Researcher: The target is a carrier domain-containing protein from Pseudonocardiaceae: MINTDCRAEVHAVVAAMAPSPTAADELAEDTRLVADLAYDSVRLIELSIALERHFGLAALEESQLATVTTVGDVVDLVAALLGETR

The starting minibinder is: SNIKLNKFVKLFNKYFRKIRKARDNGESEDDIEDLYDEFDDDVEDLIEELGIDVDDIDFDGLPEEEIYRIRNEGFAPLLMLIIIRQLRREAQ

Folding the sequences together gives this model.
């Protein structure tokens, strides 16, 4: 319940930053950023910057992205960071 | 392999910080593109420095189109992510 609004917003940002045309409502939580959406290092950097700006997050680094494989992992990362940032 | 992993992670974070700062400062898309070109060059240089053999890399789970780009066109940004993933797996 605490991250319901975050999920939809994360899906929208992930779809918008994908290198291929992607609709947010086509994403599943188990959709993989690299294998399914063709993300690379450049797209991951741009996604991270977009997330920082959209949610007001502190600057991300690779160590926080290390376990991010799916869209659901991005949702979990953002939700955890929002719990730290007020 | 931890040494190699740390070098790739530092390189990723170096450019992550450079790109963030450039976007925060409102630098042009041409300047941002120049930074990404530098990133590509530095990744290729690091791969050569460390003697990483593309044939030893596990591409399982990637679309064939992307594997083709890596093997035939040297698409460094995607290759870097795969190398980091593989090196991290080997460190465990």
């Amino acid at each position: 319940m605490i991250n319901t609004d975050c999920r939809a917003e994360v899906h929208a940002v992930v779809a918008a930053m994908a290198p291929s045309p992607t609709a947010a409502d086509e994403l599943a939580e188990d959709t993989r950023l690299v294998a399914d959406l063709a993300y690379d290092s450049v797209r991951l950097i741009e996604l991270s910057i977009a997330l920082e700006r959209h949610f007001g997050l502190a600057a991300l680094e690779e160590s926080q992205l290390a376990t991010v494989t799916t869209v659901g992992d991005v949702v979990d990362l953002v939700a955890a960071l929002l719990g730290e940032t007020r | 392999s931890n040494i190699k992993l740390n070098k790739f992670v530092k390189l990723f974070n170096k450019y992550f910080r450079k790109i963030r700062k450039a976007r925060d400062n409102g630098e042009s898309e041409d300047d941002i593109e120049d930074l990404y070109d530098e990133f590509d060059d530095d990744v290729e240089d690091l791969i050569e420095e460390l003697g990483i053999d593309v044939d030893d890399i596990d591409f399982d789970g990637l679309p064939e189109e992307e594997i083709y780009r890596i093997r035939n066109e040297g698409f460094a940004p995607l290759l870097m992510l795969i190398i980091i993933r593989q090196l991290r797996r080997e460190a465990q």

Modeller: Everything said here about structures and binding is computed rather than measured.

Researcher: What happens if the binder takes R to D at position 20, D to H at 24, Y to F at 36 and G to W at 61?

Modeller: That mutant is far less likely to bind, by the model, and has no reliable placement. Originally, binder R20 and D24 form salt bridges with target E52 and R53, and Y36 hydrogen-bonds to target E46. An acid facing E52 may be repelled, but no mutation is isolated.

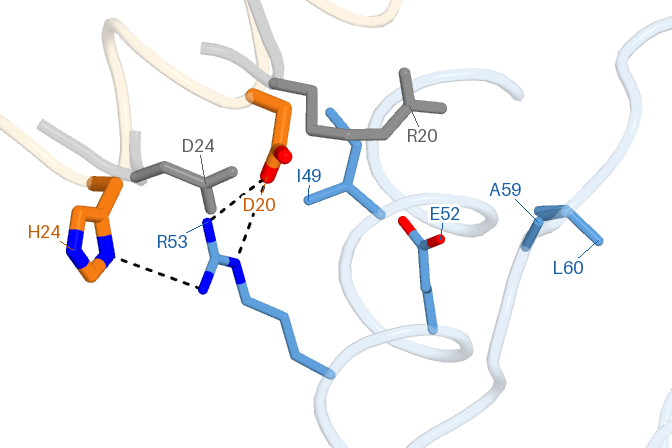
R to D at 20 and D to H at 24 near target E52 and R53, with old side chains gray, new ones orange and target residues blue. Dashes in these pictures mark polar contacts in a single prediction; the discussion ignores those that don't recur across predictions.

Researcher: And E to L at position 44?

Modeller: Predicted affinity increases, making this the incumbent. Neither side chain keeps steady contact with the target, though binder Y36 now reaches target I45. Any benefit is presumably indirect, perhaps through steadying helix 2.

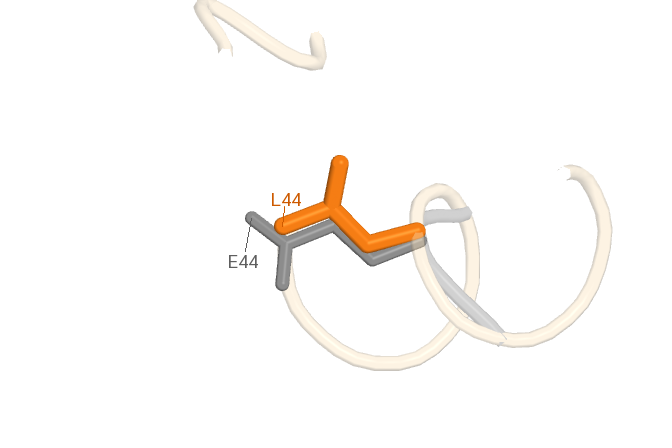
E to L at 44, with no target residue close enough to draw.

Researcher: What about V to F at 9, L to Q at 78 and L to F at 81?

Modeller: The mutant scores far below the incumbent. Binder position 9 trades target E62 for A66, Q78 meets target V34, and position 81 loses target D40. Binder F12 also leaves target S41 and E62, so the added rings may disturb neighboring packing.

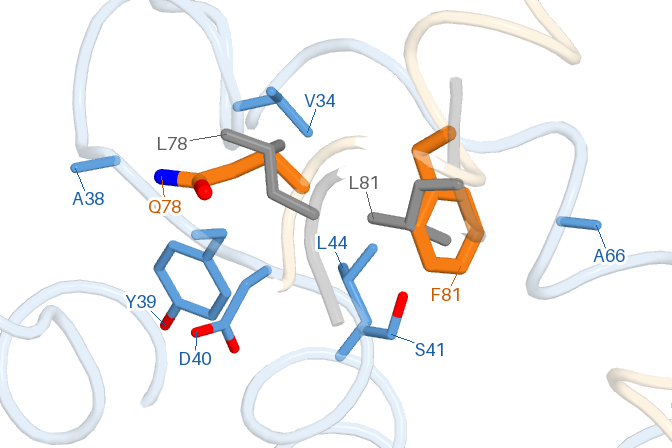
L to F at 81 and L to Q at 78 near target V34, D40 and L44.

Researcher: Take F to L at 16, R to W at 20, R to M at 23 and F to E at 39.

Modeller: These are predicted to diminish binding sharply, leaving no trustworthy complex. They remove the arginines pairing with target E52 and E46, and put a charge where binder F39 covers target I45. Either could be costly.

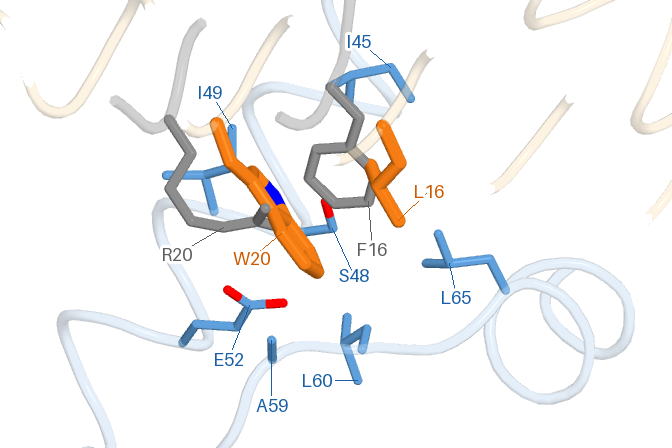
F to L at 16 and R to W at 20 near target I45, I49 and E52.

Researcher: Suppose F to L at 16 comes with E to A at 27 and F to D at 75.

Modeller: That combination is computed to be favorable and becomes the incumbent. Binder L16 keeps target E61 but gives up I45, S48 and L60, while position 27 stays clear of the target. Binder D75 hydrogen-bonds to target S41, despite the like charge of nearby D40, and binder L62 and L78 meet target V34. These gains may outweigh the lost packing, though the credit cannot be divided.

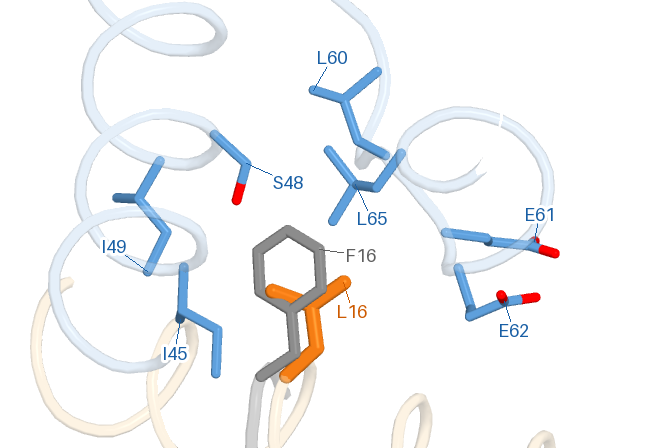
F to L at 16 near target I45, S48, L60 and E61.

Researcher: How about V to Y at 9, L to V at 16, R to N at 20 and D to Y at 24?

Modeller: Predicted affinity decreases steeply. The binder shifts, with Y9 moving to target A66 and T67, and V16 to I45 and S48. Binder N20 manages only a hydrogen bond to target E52, and Y24 just grazes target R53. Losing those salt bridges plausibly loosens helix 1.

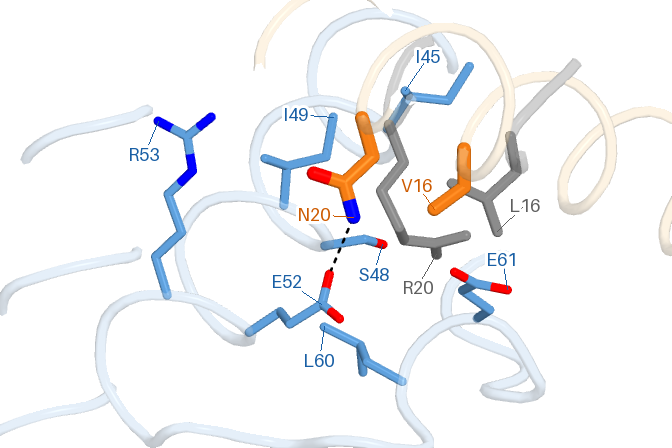
R to N at 20 and L to V at 16 near target I45, I49 and E52.

Researcher: And F to H at 12, I to Y at 32 and P to Y at 77?

Modeller: By the model, this is much less likely to bind, and its position is uncertain. In the incumbent, binder F12 lies against target I45, E62 and L65, P77 sits against S41, and I32 only brushes E46. A more polar ring at 12 or extra bulk at 77 could be responsible.

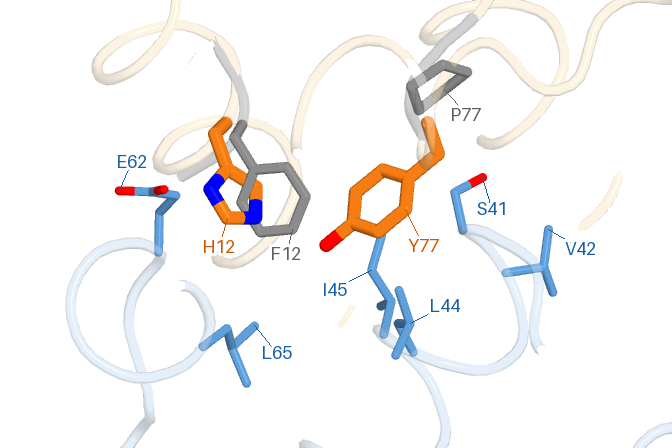
F to H at 12 and P to Y at 77, overlaid on the earlier pose near target S41, I45 and L65.

Researcher: What does F to R at 12 do alone?

Modeller: It is computed to be strongly unfavorable, with no convincing binding mode. This isolates binder F12. Arginine might seem suited to target E62, but the ring also covers target I45 and L65, which probably need a nonpolar partner.

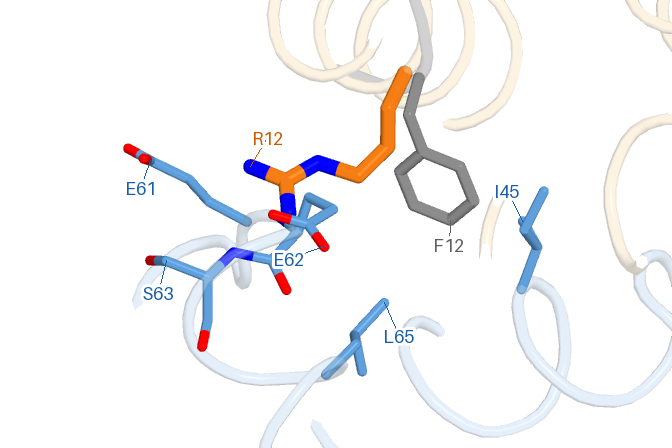
F to R at 12, overlaid on the earlier pose near target I45, E62 and L65.

Researcher: Consider F to H at 12, R to W at 20, Y to K at 36 and G to Y at 61.

Modeller: It scores far below the incumbent and finds no dependable placement. Binder G61 hardly meets the target, but the other positions supply packing against target I45, the bridge to E52 and the hydrogen bond to E46. Losing F12 might suffice.

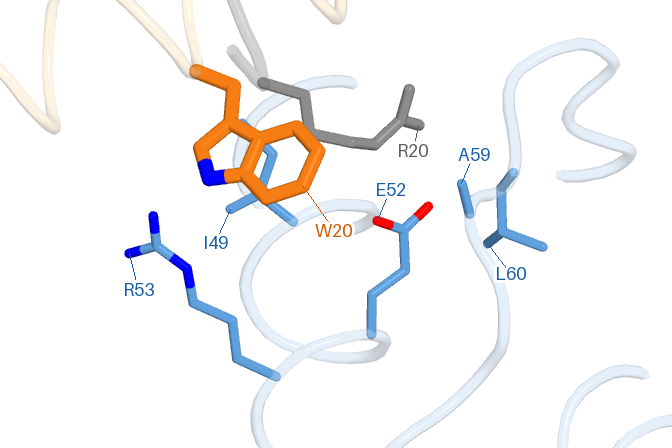
R to W at 20 near target I49, E52 and L60.

Researcher: What of F to K at 12, Y to F at 36 and L to F at 78?

Modeller: Predicted affinity decreases greatly. In a shifted pose, binder K12 bridges to target E62 but abandons I45 and L65, while F36 loses target E46. Binder F78 spreads from target V34 onto D40, S41, L44 and A66, apparently without compensating.

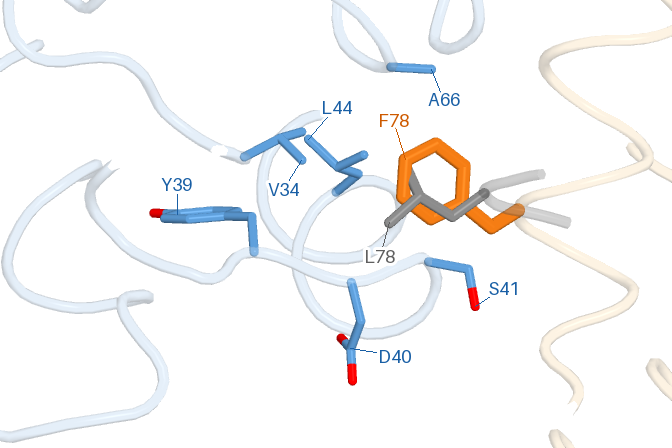
L to F at 78 near target V34, D40, L44 and A66.

Researcher: And N to Y at 13, E to L at 66, D to I at 75 and I to Y at 84?

Modeller: Together they are predicted to diminish binding severely, and the docking is unreliable. Binder N13 and D75 lose the groups that hydrogen-bond to target E62's backbone and to S41. Tyrosine at 84 might also crowd target E62, whereas binder E66 has little contact to lose.

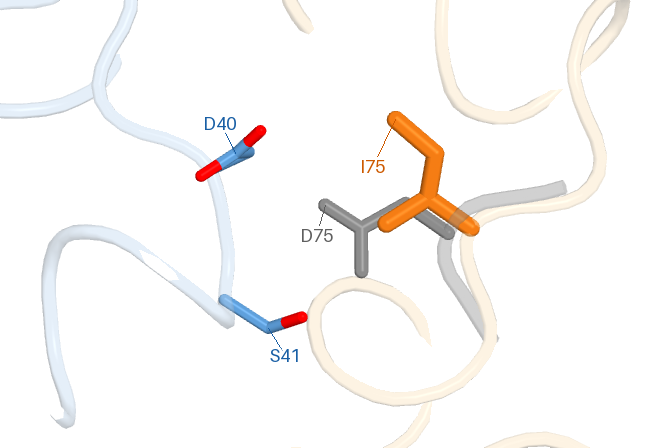
D to I at 75, overlaid on the earlier pose near target D40 and S41.

Researcher: What about just L to R at 78?

Modeller: Predicted affinity is essentially unchanged, so the incumbent stays. Binder R78 exchanges target V34 for A38 and D40, hydrogen-bonding to the A38 backbone. With contacts both gained and lost elsewhere, it looks like an even trade.

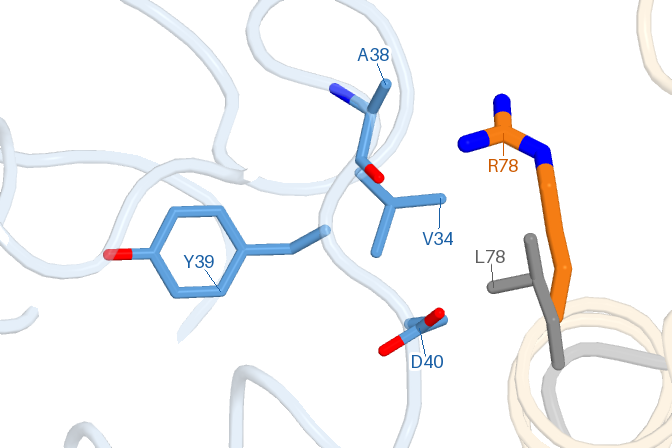
L to R at 78 near target V34, A38 and D40, with the old binder overlaid on the new pose.

Researcher: Take I to L at 19, E to P at 64, M to F at 80 and I to M at 84.

Modeller: These are predicted to boost binding and form the new incumbent. Binder L19 and M84 retain target I45 and E62 respectively, and position 64 still has no lasting contact. Binder F80 newly reaches target S41, and L16 gains target I49. Improved packing is plausible, but no single mutation can be credited.

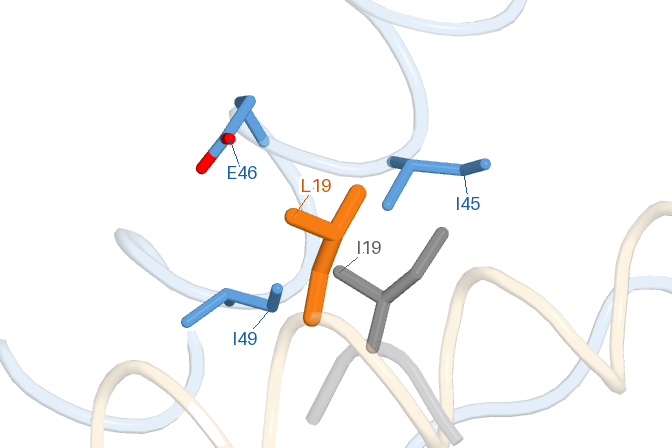
I to L at 19 near target I45, E46 and I49.

Researcher: How do F to M at 12, R to K at 20 and L to F at 81 fare?

Modeller: The mutant is much less likely to bind, by the model, with no credible pose. Binder F12 covers target I45 and L65, R20 links target E52 with L60's backbone, and L81 fits against target D40 and L44. The replacements preserve hydrophobicity or charge, so shape probably matters somewhere among them.

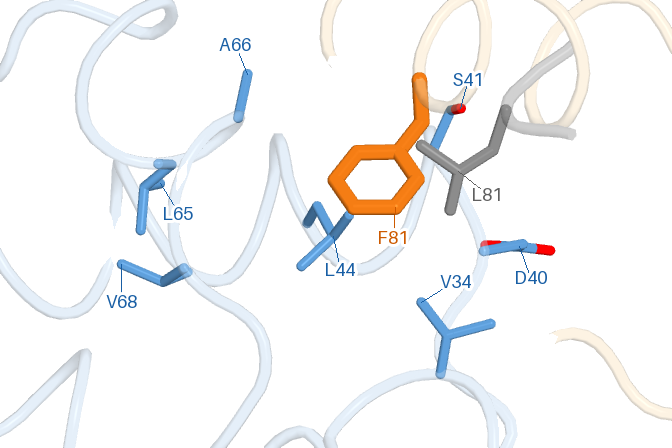
L to F at 81 near target D40, S41 and L44.

Researcher: And D to N at 24, I to V at 57 and D to N at 75?

Modeller: It scores about level with the incumbent, which stands. Binder N24 swaps the salt bridge with target R53 for a hydrogen bond, N75 removes the like charge beside target D40, and position 57 stays off the interface. Neither charge seems essential, although the effects could cancel.

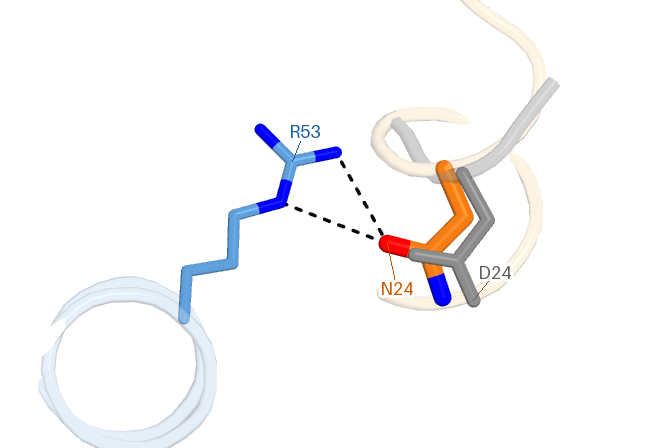
D to N at 24 near target R53.

Researcher: What about Y to V at 36?

Modeller: The change is computed to be about neutral and is not kept. Binder V36 still touches target V42 but loses all contact with E46, suggesting that the tyrosine's hydrogen bond is dispensable here.

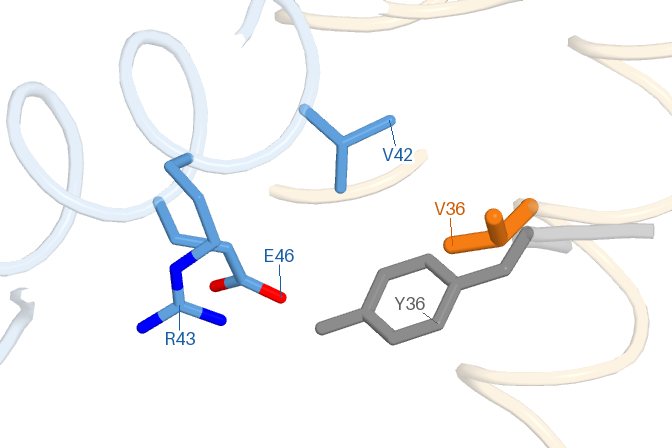
Y to V at 36 near target V42 and E46.

Researcher: Which design is best overall?

Modeller: The incumbent, carrying L16, L19, A27, L44, P64, D75, F80 and M84, has a confidently modelled interface and scores far above the start: SNIKLNKFVKLFNKYLRKLRKARDNGASEDDIEDLYDEFDDDVLDLIEELGIDVDDIDFDGLPPEEIYRIRNEGDAPLLFLIIMRQLRREAQ

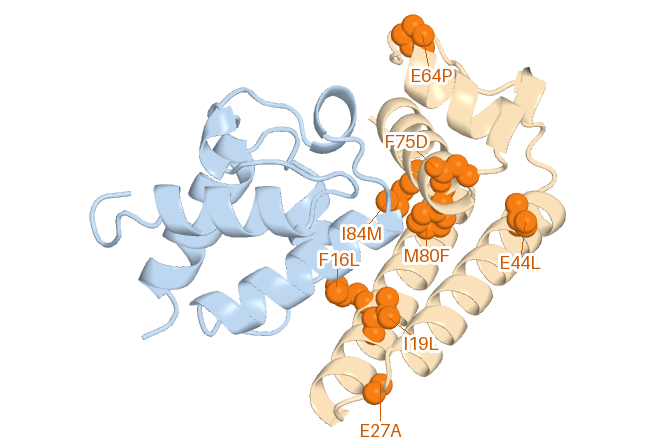
The final complex, with the target pale blue, the binder pale orange and side chains that differ from the start as orange spheres.

Researcher: So what does this target want from a binder?

Modeller: The predictions favor nonpolar cover over target I45, I49 and L65. Binder F12 has the clearest support, with leucines at 16 and 19 alongside. Around that patch, binder R20, R23 and R88 pair with target E52, E46 and E62, and N13 hydrogen-bonds to E62's backbone. Every mutant lacking R20 scores poorly, though each has other mutations too.

Binder P77, F80 and L81 cover the target's D40 to L44 stretch. There is latitude for asparagine at binder positions 24 and 75, valine at 36 and arginine at 78. The predictions argue against polar or charged residues at 12 and, less certainly, against replacing R20 or putting aromatic rings at 9 or 81.